Q: The target is the ATP-binding subunit ClpB of the ATP-dependent Clp protease from Bacillota, possibly a single domain: MKLFRIQSKEEKRLDEIIGRLQMNLSNNYKDSAQANLAELRETYDEMCSQGKLKEKPKTEYGLKLAVYAEKLKGYSHKDQKPYWH

The starting minibinder has 92 residues: SFERILRVIVYQFAAIADIEGNMSRRFREILAAFAEEVDSGKATRESARKFLSALKGLKDPDDRKGTEAGIRIIEGHLGEEDRKEFEELANS

Backbone model:
Amino acid sequence: MKLFRIQSKEEKRLDEIIGRLQMNLSNNYKDSAQANLAELRETYDEMCSQGKLKEKPKTEYGLKLAVYAEKLKGYSHKDQKPYWH
Amino acid sequence: SFERILRVIVYQFAAIADIEGNMSRRFREILAAFAEEVDSGKATRESARKFLSALKGLKDPDDRKGTEAGIRIIEGHLGEEDRKEFEELANS
Repeated sequence: MKLFRIQSKEEKRLDEIIGRLQMNLSNNYKDSAQANLAELRETYDEMCSQGKLKEKPKTEYGLKLAVYAEKLKGYSHKDQKPYWH
Repeated sequence: SFERILRVIVYQFAAIADIEGNMSRRFREILAAFAEEVDSGKATRESARKFLSALKGLKDPDDRKGTEAGIRIIEGHLGEEDRKEFEELANS
């Protein structure tokens, strides 16, 4: 299935953060999961600003980031619009 | 462009299905069929409308929450032109 697919070092790094995030979510370690989400967002944004993600992974990881942000809503000010916070 | 919109739709609902463990089998079947149409180059505007309508029609509360979240995220991800085109697909 993944026989040919070569992950870039950027994708591996994002997947490592996601793996930690998923582990902390499954263990109900919400503070750690929030820290992993913040790390994921910062790393993703940095990679985008440096042009290090091709269009497909940029889209895929951006959408995954949004799902995790939705799932952890209520504890991250970045997921709430700045209108009232 | 339309092909970018199709890929964003597939990627978004695939991400929801992967991350949310509570999407129904029916949700996953509808997604898989549409993803195959997109991958094979056979998807059309009507295919996308039917896909979105089928997800919106699911009665399972978790499917409804995932569908609503997916549409909201897609709308926030797309630029203005693509968002207008997506909204036409989602609301027709």

Where do they meet?

A: Binder helices 1 and 4 cover a helical target surface where Leu63, Ala66 and Val67 lie among glutamates and lysines. All structures and binding changes here come from computation, not measurement. Each mutant is made from and compared with the template, the best binder so far, and replaces it only by improving on it.

Q: On helix 1, Val8 grazes target Thr59 and Leu63, and Glu20 forms a salt bridge with target Lys71. Does binding get worse or better with Val8→Gln and Glu20→Asp?

A: Far worse, by prediction. No reliable bound arrangement emerges, so neither substitution can be singled out.

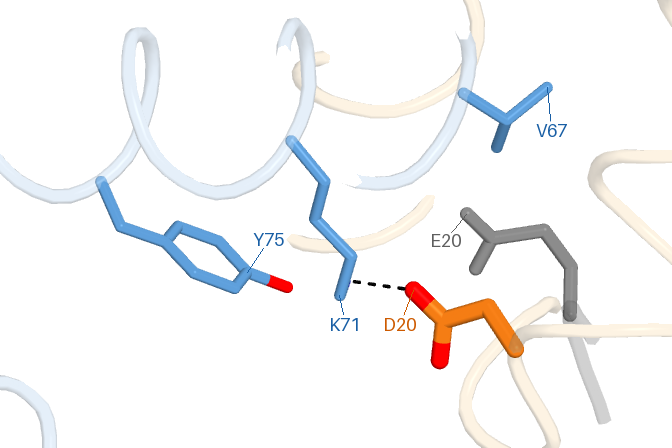
Glu20→Asp near target Val67, Lys71 and Tyr75, with the old side chain gray, the new one orange and target residues blue. Throughout, dashed lines are the polar contacts of just the one model drawn; only those that persist from model to model count as bonds in the text.

Q: His77, on helix 4, rests against target Leu63. What happens to affinity with His77→Leu?

A: Predicted affinity falls. The binder's placement becomes uncertain, but perhaps a flat ring offers something that hydrophobicity alone cannot.

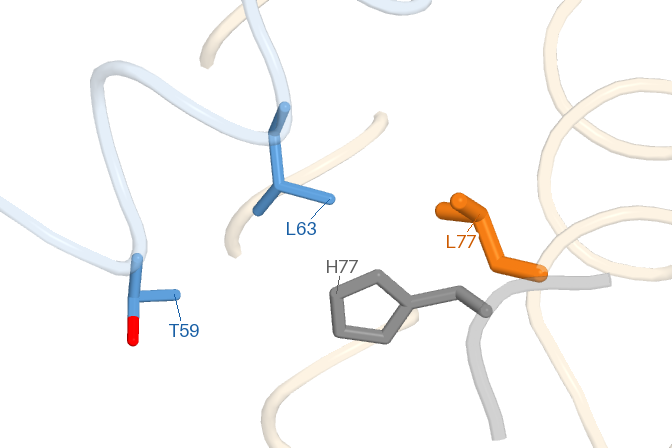
His77→Leu near target Thr59 and Leu63.

Q: Does Glu20→Phe, giving up the salt bridge to target Lys71, compromise recognition?

A: No, predicted recognition improves greatly, and this becomes the template. Phe20 lies against target Val67, Glu70 and Lys71, although binder Tyr11 and Ala15 lose some contacts. Covering valine and the carbon stems of charged residues probably outweighs an exposed ion pair.

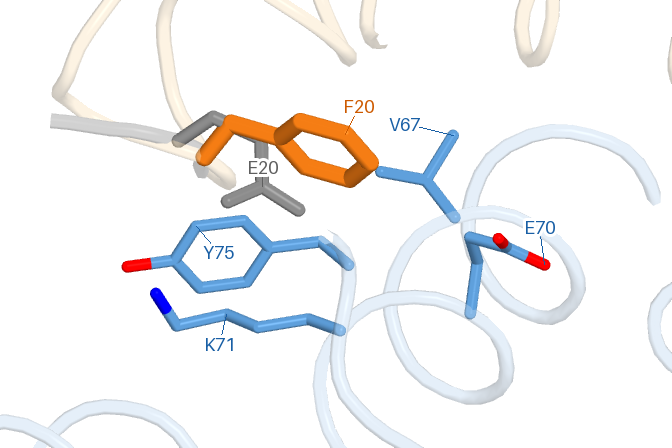
Glu20→Phe near target Val67, Glu70 and Lys71, with the old binder laid onto the new pose.

Q: Would Phe20→Ala, removing that ring, make the binder worse or better alongside Glu68→Asn, at a helix 4 position without steady target contact?

A: Much worse, as modelled. Ala20 makes only a backbone hydrogen bond to target Lys71, and Asn68 stays unengaged. Lost ring packing is the likelier cause, though it is not isolated.

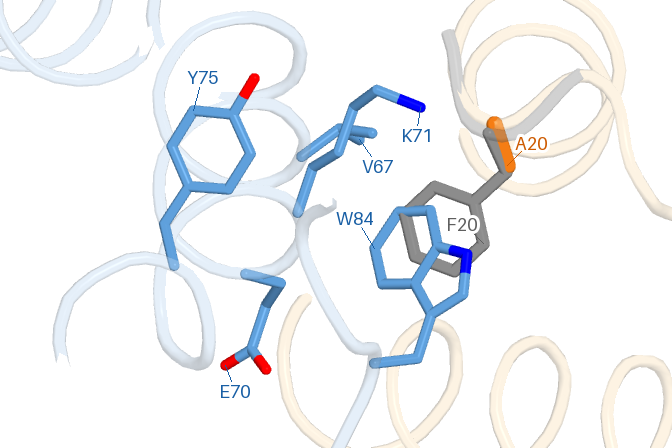
Phe20→Ala near target Val67, Glu70 and Lys71.

Q: Tyr11, on helix 1, touches target Glu60 and Leu63. Does Tyr11→Arg, with Phe20→Ile over target Val67, Glu70 and Lys71, reduce the binder's hold?

A: Yes, the predicted hold is sharply reduced. There is no dependable pose to interpret, though losing both aromatic rings may cost too much packing.

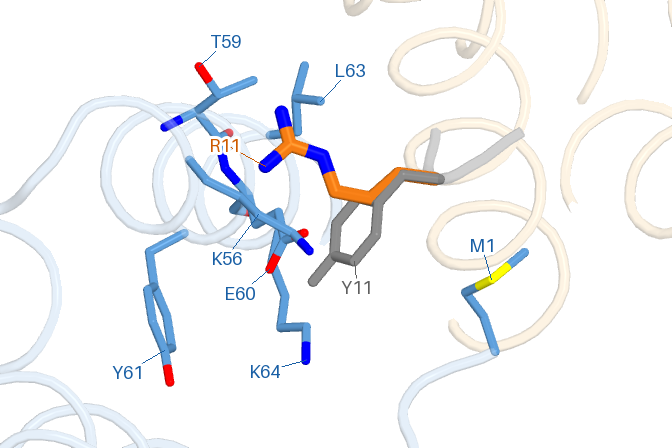
Tyr11→Arg near target Glu60 and Leu63, with the mutant laid onto the earlier pose.

Q: Val10, on helix 1, has no lasting target contact, while Arg72, on helix 4, pairs with target Glu70. How do Val10→Ile and Arg72→Lys change affinity?

A: They are expected to leave it about unchanged. Ile10 stays out of contact, and Lys72 keeps the salt bridge despite the like charge of nearby target Lys73. Either positive side chain seems adequate.

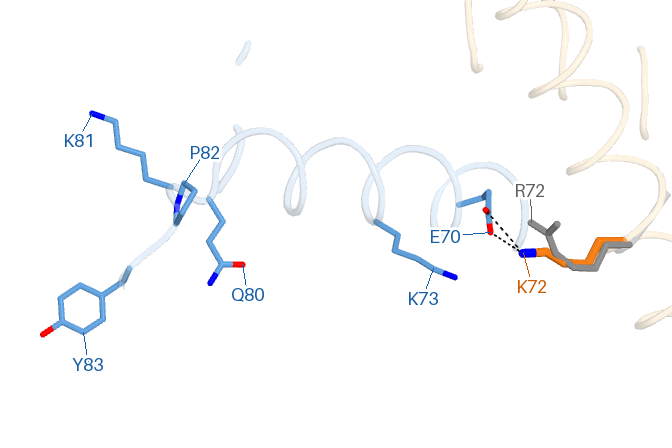
Arg72→Lys near target Glu70 and Lys73.

Q: Ile16, on helix 1, meets target Val67. Is binding worse or better with Ile16→Tyr, plus Glu68→His at the unengaged position?

A: Most likely neither, by prediction. Tyr16 still meets that valine and His68 finds no partner, so the rings apparently add little.

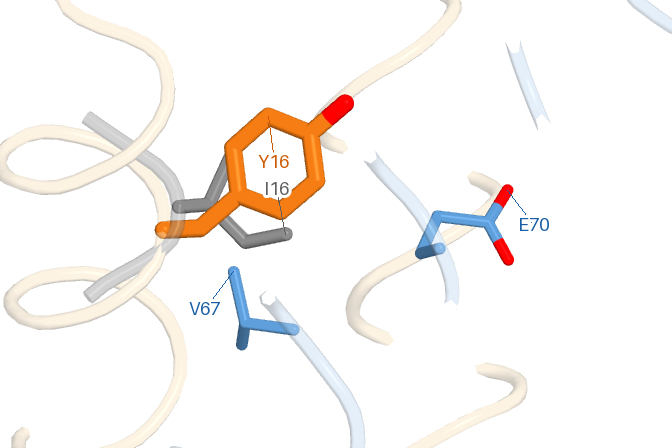
Ile16→Tyr near target Val67 and Glu70.

Q: Asp18, on helix 1, lacks a steady partner, and His77 now touches target Thr59 and Leu63. What happens to affinity with Asp18→Glu and His77→Trp?

A: Computed affinity rises, and both enter the template. Glu18 reaches target Lys64 for a salt bridge, while Trp77 spreads over target Lys58, Thr59, Gly62 and Leu63. Glycine's lack of a side chain plausibly leaves room for a broad ring, but either substitution could be responsible.

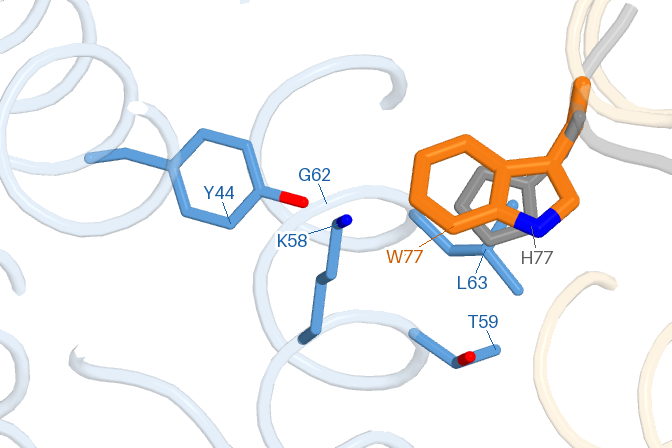
His77→Trp near target Lys58, Thr59, Gly62 and Leu63.

Q: Ile19, on helix 1, nestles among target Lys64, Val67 and Tyr68, with a backbone hydrogen bond to target Lys71. Does Ile19→Tyr compromise recognition?

A: Yes, predicted recognition is severely compromised. Tyr19 hydrogen-bonds to target Lys64 but loses target Val67 and Lys71, and binder Glu18 loses its salt bridge. The ring may be too bulky.

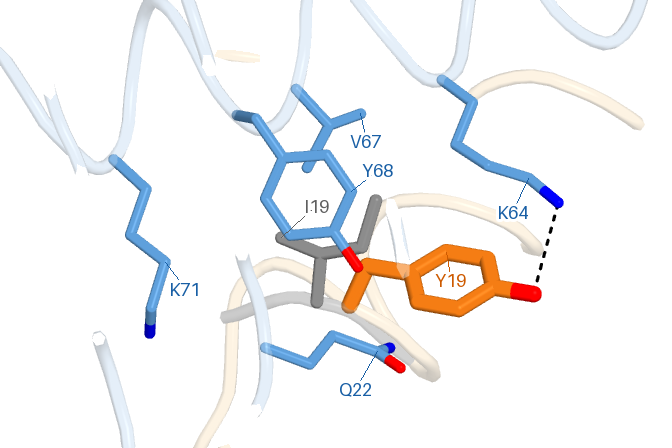
Ile19→Tyr near target Lys64, Val67, Tyr68 and Lys71.

Q: Would Ile19→Glu, among those same neighbours, make the binder worse or better?

A: Worse, as modelled. Glu19 keeps the backbone bond and adds hydrogen bonds to target Gln22 and Tyr68, yet also loses target Val67. Polar bonds seem a poor trade for that nonpolar fit.

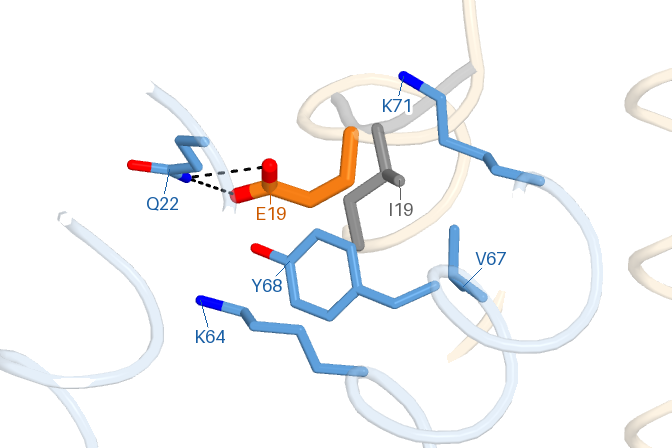
Ile19→Glu near target Gln22, Val67 and Tyr68.

Q: Ile73, on helix 4, sits against target Ala66 and Val67. Does Ile73→Trp, with Ile19→Phe beside the same valine, reduce the hold?

A: Yes, the expected hold is far weaker. No trustworthy pose results, so crowding by one or both rings is only a guess.

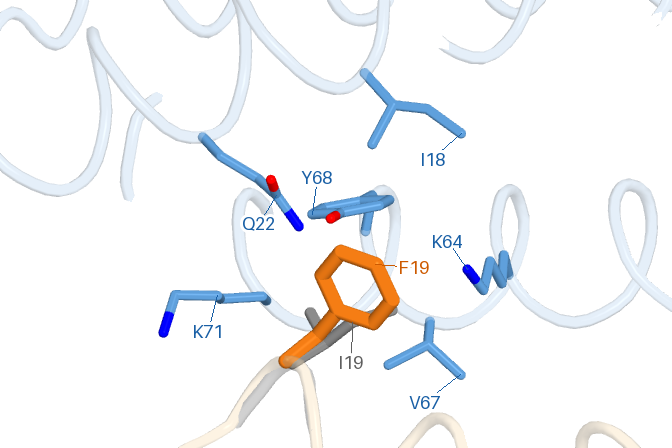
Ile19→Phe near target Lys64, Val67 and Tyr68, with the mutant laid onto the earlier pose.

Q: On helix 1, Arg4 currently has no steady contact, and Gln12 leans on target Leu63. How do Arg4→His and Gln12→Ala change affinity?

A: They are predicted to raise it, and both join the template. His4 only brushes target Glu55 and Thr59. Ala12 and now binder Val8 touch target Leu63, and binder Ala15 gains target Val67, though Phe20 leaves target Glu70. A smaller residue 12 may let the helix settle closer.

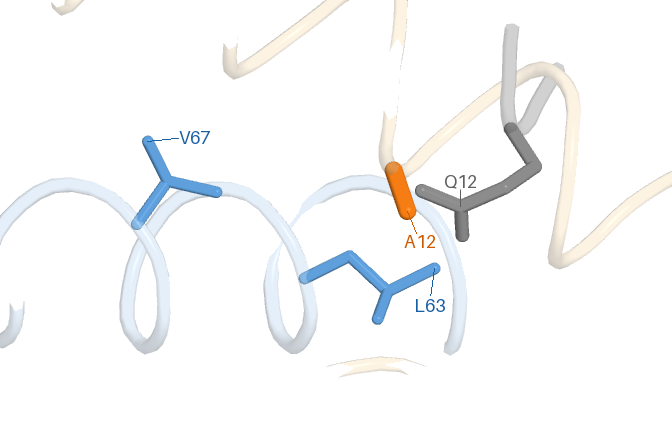
Gln12→Ala near target Leu63 and Val67.

Q: Ile16 touches target Val67, and Trp77 covers target Thr59, Gly62 and Leu63. Does binding get worse or better with Ile16→Leu and Trp77→Val?

A: Worse, the prediction says. Leu16 keeps its contact, but Val77 reaches only target Leu63, and binder Glu18 and Ile19 lose target Lys64. The missing ring is a plausible cause, though Leu16 may contribute.

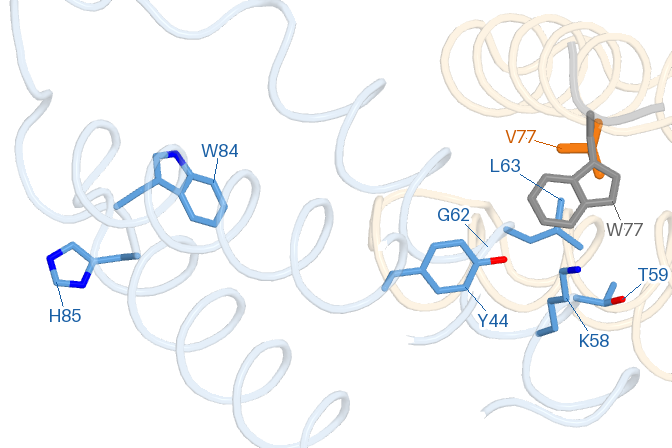
Trp77→Val near target Thr59, Gly62 and Leu63.

Q: His4 just skims target Glu55 and Thr59. What happens to affinity with the reversal His4→Arg?

A: Modelled affinity holds about steady. Arg4 forms a salt bridge with target Glu55, while binder Val8 loses target Leu63. This suggests Ala12 supplies the earlier gain. The template keeps His4.

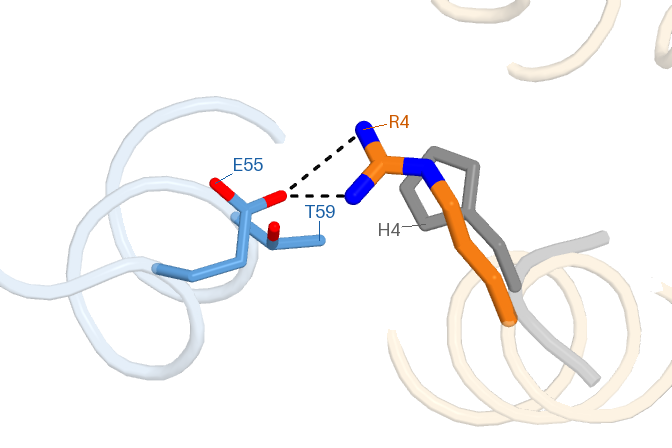
His4→Arg near target Glu55 and Thr59.

Q: On helix 1, Ala15 touches target Lys64 and shares target Val67 with Ile16. Do Ala15→Leu and Ile16→Val compromise recognition?

A: Yes, computed recognition suffers. Leu15 adds target Leu63 and Val16 keeps its contact, but binder Ala12 loses that leucine and Glu18 its salt bridge. Bulk at 15 may prop the helix away, though the substitutions are not separated.

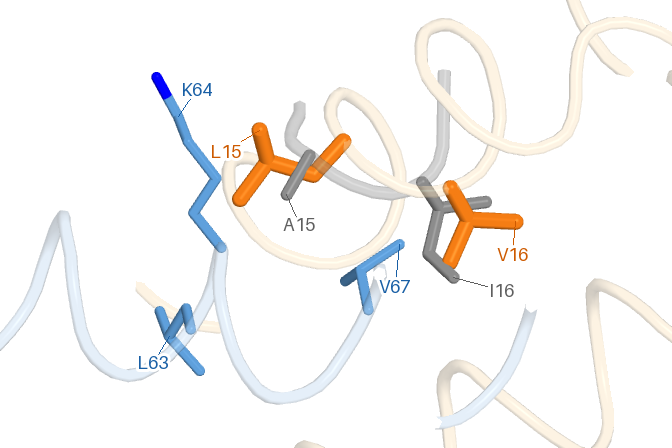
Ala15→Leu and Ile16→Val near target Leu63, Lys64 and Val67.

Q: Gly76, on helix 4, has no persistent target contact. Would Gly76→Ser make the binder worse or better?

A: Neither, as predicted. Ser76 also goes unpartnered, which probably explains the tolerance.

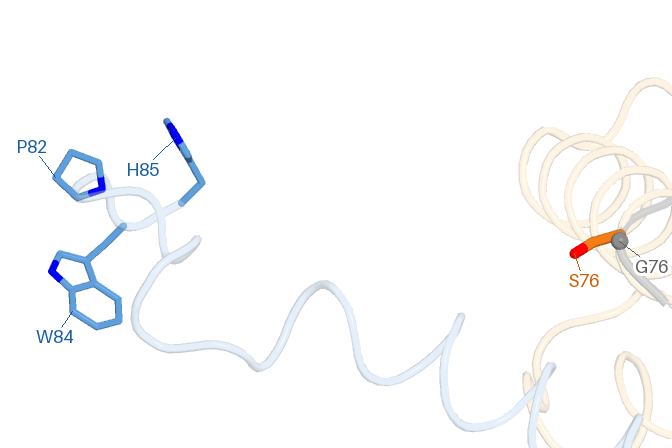
Gly76→Ser near target Pro82, Trp84 and His85.

Q: Ile73 meets target Ala66 and Val67, and Trp77 spans target Thr59, Gly62 and Leu63. Do Ile73→Met and Trp77→Gln reduce the hold?

A: Yes, the modelled hold is reduced. Met73 trades target Val67 for Glu70, and Gln77 retains only target Leu63. These flexible chains probably cover the nonpolar patch less well, and either could be at fault.

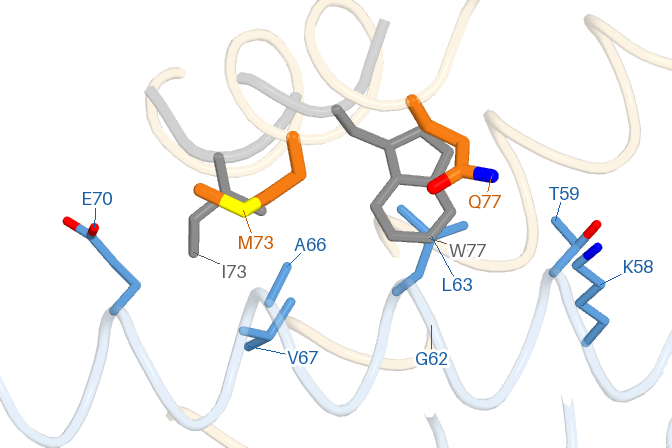
Ile73→Met and Trp77→Gln near target Leu63, Ala66, Val67 and Glu70.

Q: Ala48, on helix 3, is outside the interface. How does Ala48→Val change affinity when Trp77→Phe replaces that same tryptophan?

A: Predicted affinity stays about the same. Val48 remains out of contact, and Phe77 still covers target Thr59, Gly62 and Leu63, so a smaller aromatic face appears sufficient.

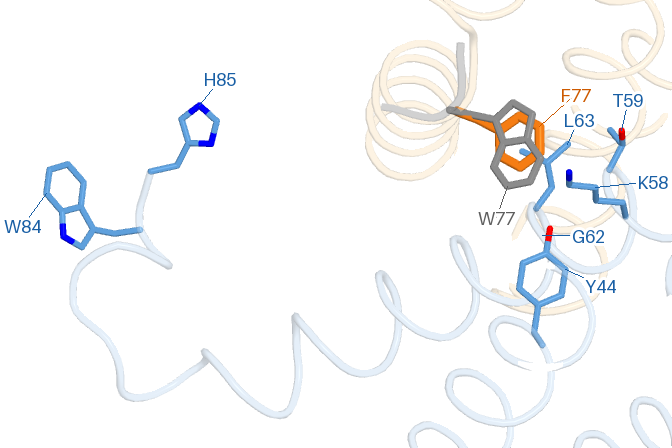
Trp77→Phe near target Thr59, Gly62 and Leu63.

Q: Glu18 pairs with target Lys64. Is binding worse or better with Glu18→Gln?

A: Most likely neither, as computed. Gln18 merely grazes target Gln22 and Lys64. The salt bridge seems dispensable, pointing to Trp77 as the source of their joint gain.

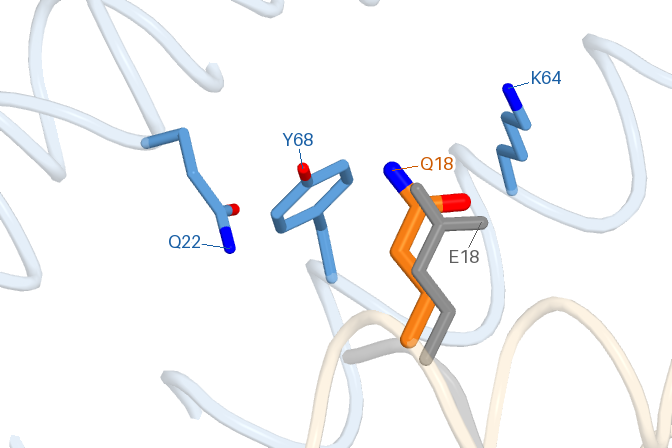
Glu18→Gln near target Gln22, Lys64 and Tyr68.

Q: Which design comes out best?

A: The template carrying Arg4→His, Gln12→Ala, Asp18→Glu, Glu20→Phe and His77→Trp, which has a confidently modelled interface and far better predicted binding than the start: SFEHILRVIVYAFAAIAEIFGNMSRRFREILAAFAEEVDSGKATRESARKFLSALKGLKDPDDRKGTEAGIRIIEGWLGEEDRKEFEELANS

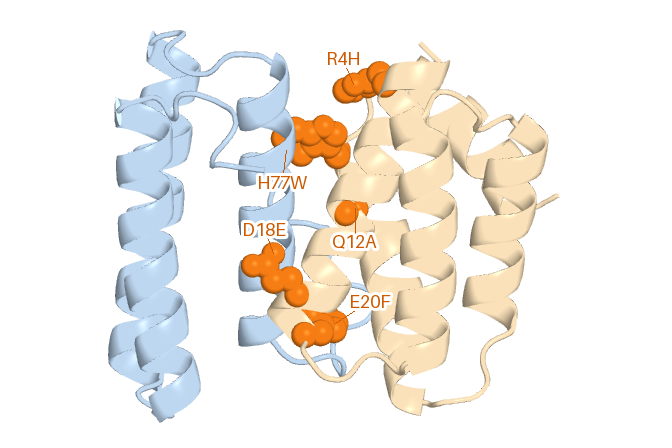
The final complex, with the target pale blue, the binder pale orange and side chains that differ from the start as orange spheres.

Q: What does this target want from a binder?

A: The predictions favor close nonpolar coverage of target Leu63, Ala66 and Val67, flanked by aromatic rings: phenylalanine at binder position 20 and tryptophan or phenylalanine at 77. Between them, they favor isoleucine at 19 and a small residue at 12. Paired substitutions more tentatively support keeping binder Val8, Tyr11, Ala15 and Ile73, while either arginine or lysine at 72 can pair with target Glu70.

They disfavor large rings or a negative charge at binder position 19, and giving up the rings at 20 or 77. Salt bridges from positions 4 and 18 add little predicted affinity, so fit appears to matter more here than extra charge pairs.